The target was a winged helix-turn-helix transcriptional regulator from Bosea.

Target sequence: MKTEDMLIGALLRVPAQAIQRRLIKELNAAGFDELRLPHMAVLQFPGPDKVRPGTLAERAGVSKQAINQLLRSLEGFGYIVRSDVQGEGGARLIHFTERGHAAFSKMVDVLRDIEREWSTELGPERFAQLKALLFLVWDSPLAR

Starting nanobody sequence: EVQLVESGGGLVQAGGSLRLSCVASGITLGGMELAWYRQPPGNERDWVATIFRRTTDYADSVKGRFTVSRDNAKNTLYLQMNSLEPEDTATYYCWDQFNRIWGQGTLVTVSS

Here is the predicted structure of the unmutated complex.
């Protein structure tokens, strides 16, 4: 199969899904065994800490109802708490618990491991080039 | 070492404008979730505004008057504050969500 036979959407989706599955596997192995793939809609970079639920829904491309179901699940497992709406500047913000911070920190460690593995497999220069190209798209009109 | 340094605070009359800057060192701000918080005298720190990629969000009390923005070339986060009110008097802090780093703060005093 030649590169020209593959469309960019599949080339991005398959590695991204593999990364997410590995993140859940490693998080479960580290003692965060309640976490499942759908929770990644909330836990994905940059995370839910100090963010409104509506902003999380927008980032994930899902309904506010769907995000709230995931947030209730994460709250029930002790990863997050919701702030009181009584504070003007803090209305309905999500906050990590210590368990939430620990899970997120572990996720970052696993991501750094994955990057080292990709760098080894692809070569450091090619991996750096891949990241640089993706970064150009990341905060550009192409990623609207 | 990652550092965030705020500047641009000062004394301003009600109705005036001020632009705050937060310069980062030791980290590239592009792509990060960044926020402004403020602490009024004798009160707790309140959220003001957040920027992540193209998305911004604001506390209701400042919406329409404040604008958060970022200049990636200068590695700097900005807060443009217009139509300032005495209630906006506070020490303003920038916040890096991912690294969990606060700046040292810059004082804004709005006189009537």
């Amino acid at each position: 199969m030649k590169t020209e036979d593959m469309l960019i959407g599949a080339l991005l989706r398959v590695p991204a899904q593999a990364i997410q599955r590995r993140l859940i596997k490693e998080l479960n192995a580290a003692g965060f065994d309640e976490l499942r793939l759908p929770h990644m809609a909330v836990l994905q970079f940059p995370g839910p800490d100090k963010v409104r639920p509506g902003t999380l829904a927008e980032r994930a491309g899902v309904s506010k109802q769907a995000i709230n179901q995931l947030l209730r699940s994460l709250e029930g497992f002790g990863y997050i708490v919701r702030s009181d709406v009584q504070g003007e500047g803090g209305a309905r913000l999500i906050h990590f618990t210590e368990r939430g911070h620990a899970a997120f920190s572990k996720m970052v460690d696993v991501l750094r491991d994955i990057e080292r593995e990709w760098s080894t497999e692809l070569g450091p220069e090619r991996f750096a080039q891949l990241k640089a190209l993706l970064f150009l798209v990341w905060d550009s009109p192409l990623a609207r | 070492e990652v550092q965030l340094v705020e500047s641009g605070g000062g004394l301003v009359q009600a109705g005036g404008s001020l632009r705050l800057s937060c310069v980062a060192s030791g980290i590239t701000l592009g792509g990060m979730e960044l926020a402004w918080y403020r602490q009024p005298p004798g009160n707790e720190r309140d959220w003001v505004a957040t920027i992540f990629r193209r998305t911004t969000d604001y506390a209701d009390s400042v919406k329409g008057r404040f604008t958060v923005s970022r200049d990636n070339a200068k590695n700097t986060l900005y807060l443009q504050m217009n139509s300032l009110e005495p209630e906006d008097t506070a020490t303003y802090y920038c916040w890096d969500q991912f690294n969990r780093i606060w700046g040292q703060g810059t004082l804004v005093t709005v006189s009537s």

All structures and outcomes here come from computed predictions, not from measurements.

With binder phenylalanine 98 changed to leucine, the first design was predicted to bind about as strongly as the start. In CDR3, Phe98 had rested against target Phe45, Phe104 and Val108, whereas leucine reached only Phe45. A smaller hydrophobic side chain apparently sufficed, but the starting design remained the incumbent.

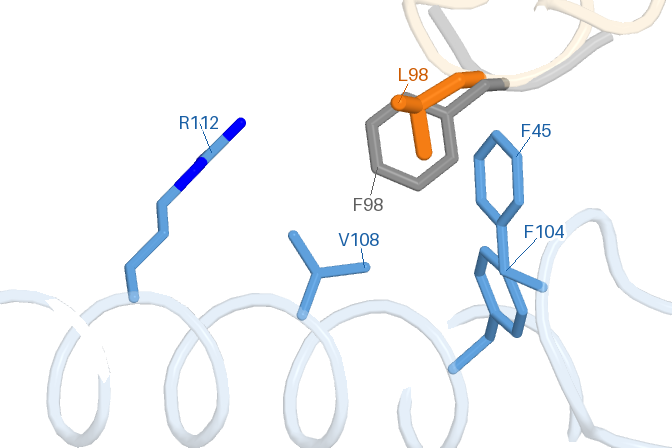
Binder phenylalanine 98 (gray) to leucine (orange), with target Phe45, Phe104, Val108 and Arg112 in blue. Here and below, any dashes link polar atoms that lie close in one sampled model; some don't hold up in repeat predictions, and the text doesn't count them.

Changing binder phenylalanine 52 to tyrosine, tyrosine 58 to histidine and glutamine 97 to valine made the next design less potent in prediction, and it was dropped. In the incumbent, Phe52 lay against target Phe45, Pro46, Arg59 and Trp138, the Tyr58 backbone hydrogen-bonded to target Arg52, and Gln97 bonded to the backbone of target Asp49. Valine cannot form a side-chain hydrogen bond, but the variant could not be placed reliably, leaving the cause open.

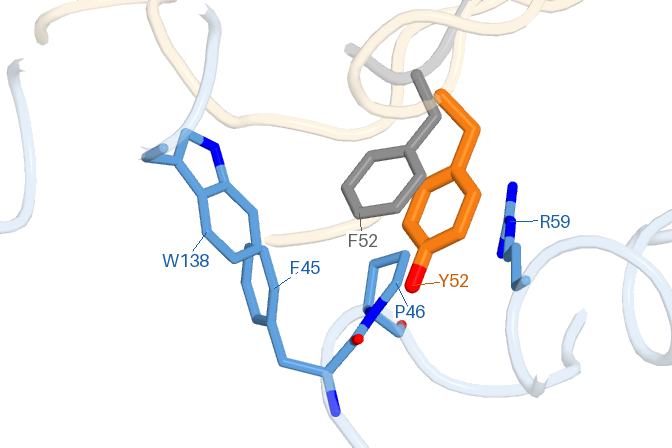
Binder phenylalanine 52 to tyrosine, overlaid on the earlier pose, with target Phe45, Pro46, Arg59 and Trp138.

Given binder methionine 32 to leucine, glutamate 33 to aspartate and phenylalanine 98 to methionine, predicted binding dropped, and the incumbent stood. Met32 and Phe98 had both touched target Phe45, while Glu33 met target Pro46 and formed a salt bridge with target Arg59. The shorter aspartate might have struggled to reach that arginine, although no dependable structure emerged and the substitutions were not separated.

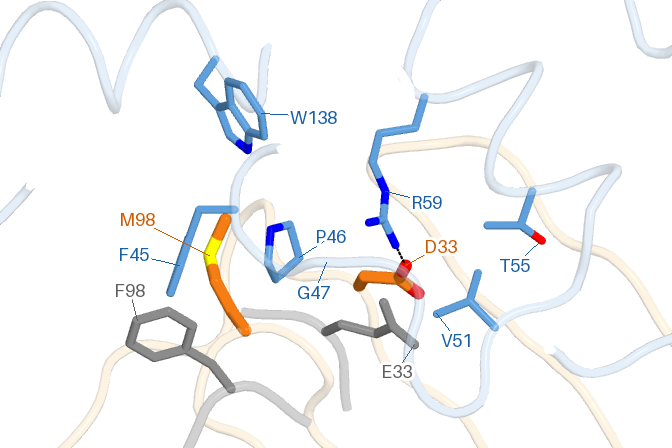
Binder glutamate 33 to aspartate and phenylalanine 98 to methionine, with target residues including Phe45, Pro46 and Arg59.

With binder glycine 31 changed to tyrosine, the design was predicted to bind far less strongly and was set aside. Gly31, in CDR1, had only grazed target Phe45 and Trp138. The variant's position on the target was uncertain, but a large ring may have been hard to accommodate in the loop as it then stood.

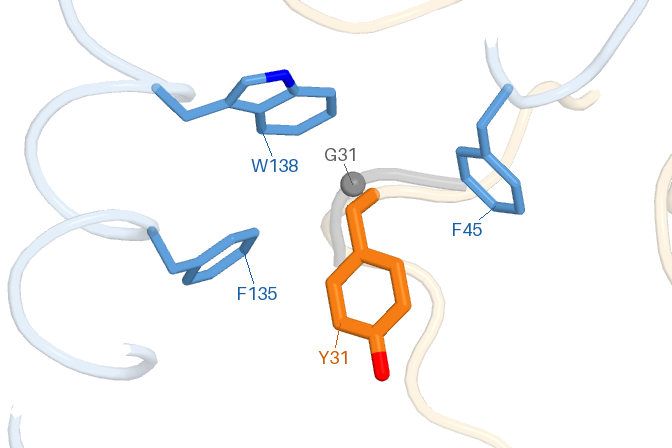
Binder glycine 31 to tyrosine, with target Phe45, Phe135 and Trp138.

Changing binder glutamine 97 to lysine rendered the design far more potent in prediction. Gln97 had touched target Asp49 and hydrogen-bonded to its backbone. Lysine kept those contacts and added bonds to the backbone of target Pro46 and Gly47. Its ammonium group can donate hydrogen bonds to several carbonyl oxygens at once, which probably suited this loop well enough to outweigh the nearby positive charge of target Arg59. Elsewhere, binder Asp60 gained a salt bridge with target Arg52. This design became the incumbent, carrying Lys97 forward.

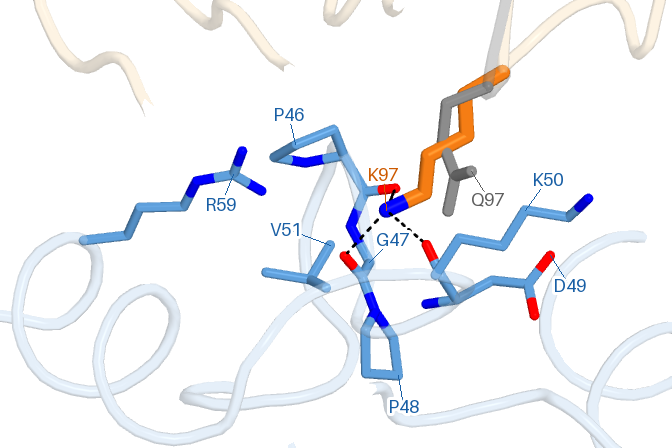
Binder glutamine 97 to lysine, with the target loop from Pro46 to Val51 and target Arg59.

Given binder phenylalanine 52 to tyrosine, threonine 55 to serine and lysine 97 to glutamine, computed binding fell sharply, and none was kept. Tyr52 lost the contact with target Phe45, and Ser55 lacked threonine's faint touch on target Glu58. Gln97 held only target Asp49, and the bridge from binder Asp60 to target Arg52 disappeared. The lost backbone bonds at position 97 were a likely contributor, though this design did not isolate them.

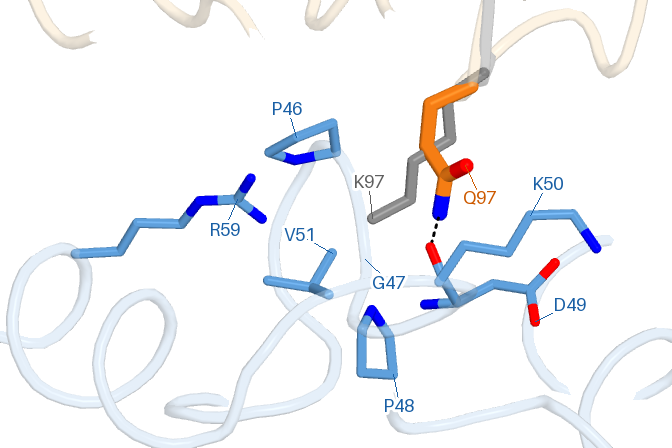
Binder lysine 97 to glutamine, with target residues including Pro46, Gly47, Asp49 and Arg59.

With binder threonine 55 changed to arginine, the design was expected to bind less strongly, so threonine stayed. Despite its complementary charge, arginine merely brushed target Glu58, as threonine had. Salt bridges from binder Asp60 to target Arg52 and from binder Arg70 to target Asp139 were lost, suggesting a cost paid elsewhere in the interface.

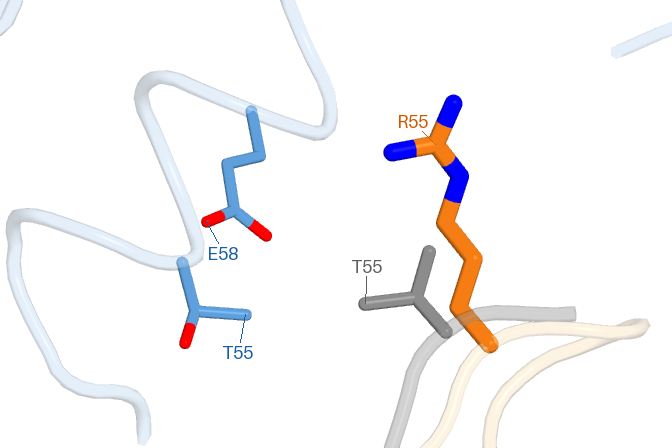
Binder threonine 55 to arginine, with the target's Thr55 and Glu58.

Changing binder glutamate 33 to aspartate, threonine 55 to serine and lysine 97 to glutamine left predicted potency far below that of the incumbent, which was retained. No trustworthy complex was obtained. The substitutions shortened the acid paired with target Arg59 and removed the lysine bonded to the target's backbone, and either could have mattered.

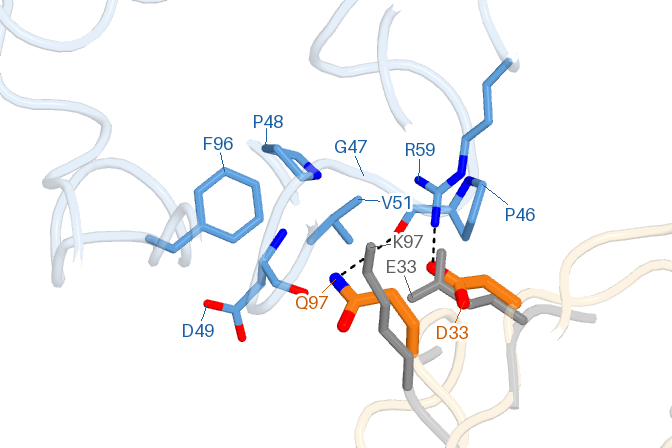
Binder lysine 97 to glutamine and glutamate 33 to aspartate, with target residues including Pro46, Gly47, Asp49 and Arg59.

Given binder phenylalanine 52 to isoleucine, arginine 53 to histidine and arginine 100 to tyrosine, modelled binding dropped steeply, and the design was discarded. Phe52 had covered the target patch around Phe45 and Trp138, Arg53 had bonded to the backbone of target Trp138 and Ala143, and Arg100 had leaned on target His101. Losing the flat ring at 52 or arginine's reach at 53 may have loosened CDR2, but the variant's placement was too uncertain to tell.

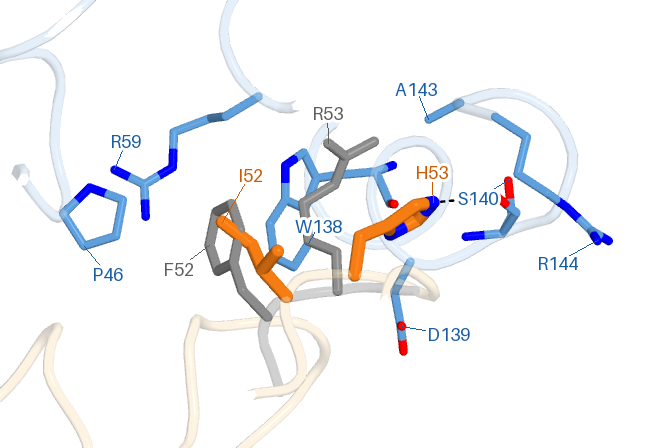
Binder arginine 53 to histidine and phenylalanine 52 to isoleucine, with target residues including Pro46, Arg59, Trp138 and Ala143.

With binder glycine 31 changed to tyrosine, methionine 32 to tryptophan and aspartate 96 to asparagine, the design was predicted to bind more strongly. In the incumbent, the Gly31 backbone had hydrogen-bonded to target Trp138. Now binder Gly30 supplied such a bond, while Tyr31 nestled against target Phe45, Phe135 and Trp138, an aromatic patch chemically suited to another ring. Trp32 touched target Phe45 as methionine had, position 96 still made no lasting contact, and binder Thr55 settled against target Glu58.

Tyr31 alone had fared far worse in the starting design, so its effect seemed to depend on its surroundings. Trp32, Asn96 or the previously acquired Lys97 could have made the difference. All three new substitutions passed into the incumbent together.

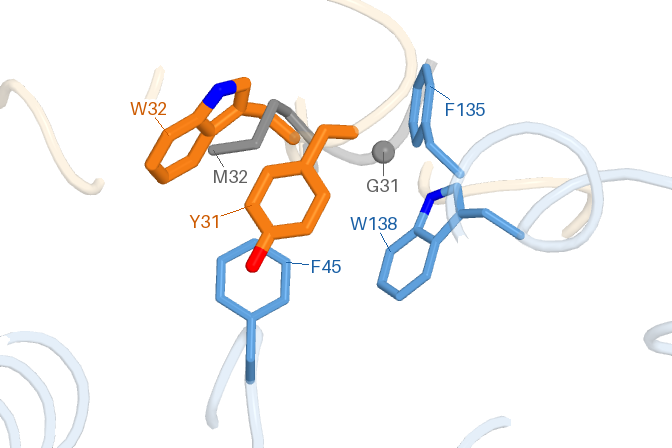
Binder glycine 31 to tyrosine and methionine 32 to tryptophan, with target Phe45, Phe135 and Trp138.

Changing binder lysine 97 to arginine made the design far less potent in prediction, and lysine was kept. Lys97 had bonded to the backbone of target Pro46, Gly47 and Asp49, whereas the arginine variant found no convincing arrangement on the target. Positive charge alone was evidently insufficient. The broad, flat guanidinium group may have fitted poorly where a compact ammonium group sat.

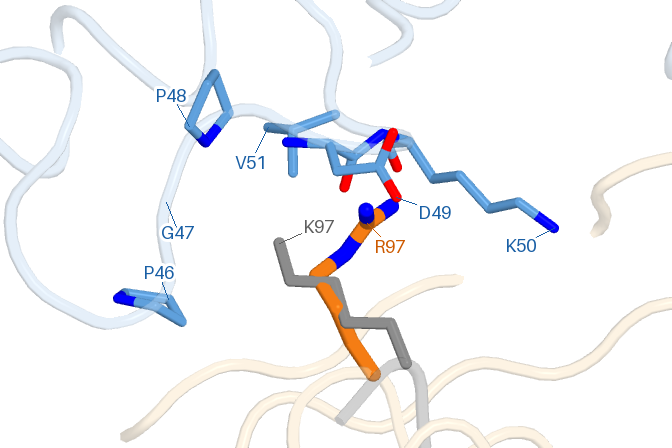
Binder lysine 97 to arginine, overlaid on the earlier pose, with target Pro46 through Val51.

Given binder glutamate 33 to aspartate, arginine 54 to glycine and lysine 97 to glutamine, predicted binding fell greatly, leaving the incumbent in place. Arg54 had held target Asp139 through hydrogen bonds and a salt bridge, and lay against target Arg144 despite their like charges. Glycine could not supply those side-chain contacts. With binder Glu33 and Lys97 also replaced and no reliable structure, its share of the loss was unknown.

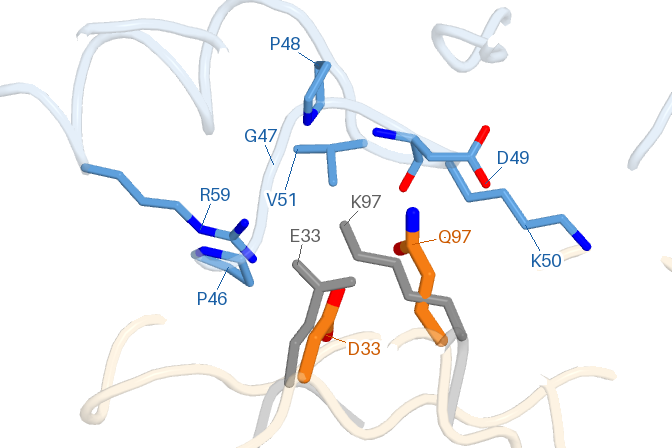
Binder lysine 97 to glutamine and glutamate 33 to aspartate, overlaid on the earlier pose, with target Pro46 through Val51 and Arg59.

With binder lysine 97 changed to glutamine on its own, the design was predicted to bind far less strongly and was not adopted. The bonds to the backbone of target Pro46, Gly47 and Asp49 vanished, and glutamine only skimmed target Asp49, Lys50 and Val51. Binder Arg54 also lost its packing against target Arg144. This isolated reversal suggested that Gln97 could explain much of the decline in the earlier combinations that restored it.

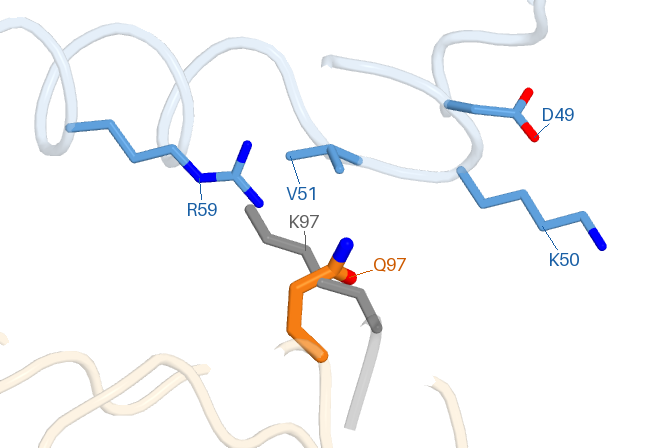
Binder lysine 97 to glutamine, with the earlier binder overlaid on the new pose beside target Asp49, Lys50, Val51 and Arg59.

Changing binder tryptophan 32 to methionine, tyrosine 58 to glutamine and lysine 97 to tyrosine greatly reduced computed potency, and the incumbent held. Trp32 had contacted target Phe45, and Tyr58 had used its backbone to bond to target Arg52. The new complex was not modelled with confidence. Removing Lys97 was a plausible cause, since tyrosine cannot reproduce its spread of hydrogen bonds, but the other substitutions may have contributed.

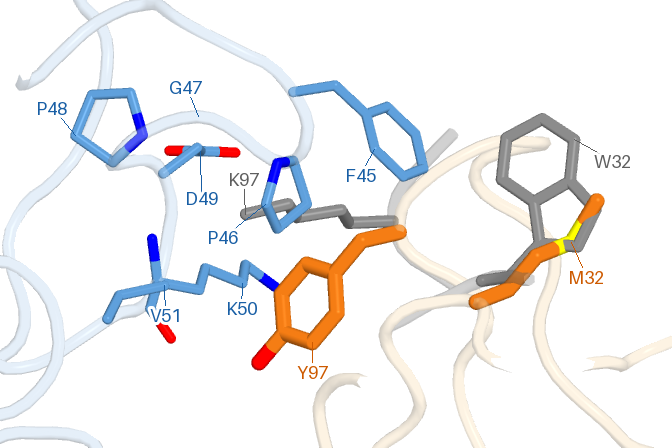
Binder lysine 97 to tyrosine and tryptophan 32 to methionine, overlaid on the earlier pose, with target Phe45 through Val51.

Given binder arginine 53 to valine, aspartate 57 to asparagine and tyrosine 58 to phenylalanine, expected binding dropped far below the incumbent's, and none was retained. Valine could not make Arg53's bonds to the backbone of target Trp138 and Ala143. Asp57 had hydrogen-bonded to target Thr55 and formed a salt bridge with target Arg52, a charge pairing unavailable to asparagine. Phe58 could in principle have kept its backbone bond to that arginine. Without a credible structure, these effects could not be disentangled.

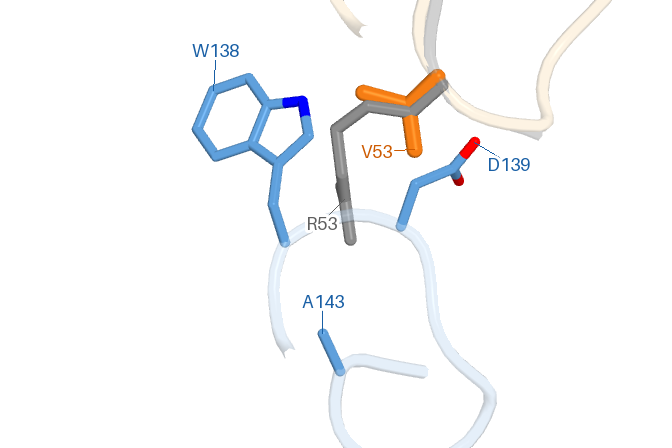
Binder arginine 53 to valine, overlaid on the earlier pose, with target Trp138, Asp139 and Ala143.

The best design overall combined glycine 31 to tyrosine, methionine 32 to tryptophan, aspartate 96 to asparagine and glutamine 97 to lysine. It was predicted to bind far more strongly than the start, with a confidently modelled interface.

Final sequence: EVQLVESGGGLVQAGGSLRLSCVASGITLGYWELAWYRQPPGNERDWVATIFRRTTDYADSVKGRFTVSRDNAKNTLYLQMNSLEPEDTATYYCWNKFNRIWGQGTLVTVSS

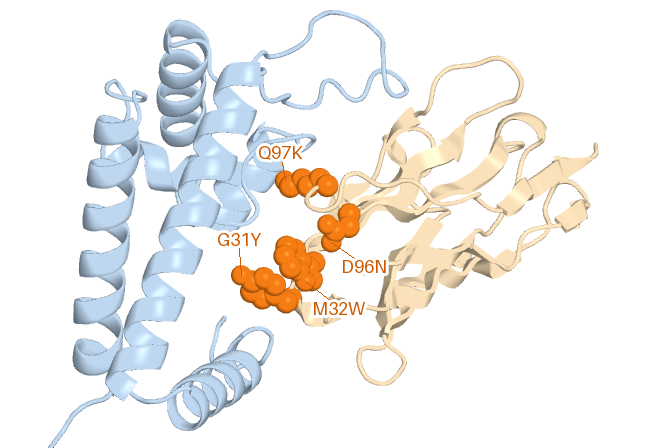
The whole final complex, with the target pale blue, the binder pale orange and side chains that differ from the start as orange spheres.

The predictions most clearly favored lysine at binder position 97, donating hydrogen bonds to the backbone of target Pro46, Gly47 and Asp49. They also favored aromatic cover for target Phe45, Phe135 and Trp138, supplied by binder Phe52 and by Tyr31 and Trp32, which arrived together with Asn96. Binder position 98 accepted either phenylalanine or leucine. Around this core, the favored design paired binder Glu33 with target Arg59, binder Asp57 and Asp60 with target Arg52, and binder Arg54 and Arg70 with target Asp139, while binder Arg53 reached the target's backbone.

The predictions disfavored binder arginine or glutamine at 97, arginine at 55, and tyrosine at 31 added alone to the starting design. They also argued against shortening binder Glu33, neutralizing Asp57, or replacing Phe52, Arg53, Arg54 or Tyr58, though less firmly, because those substitutions appeared only in combinations.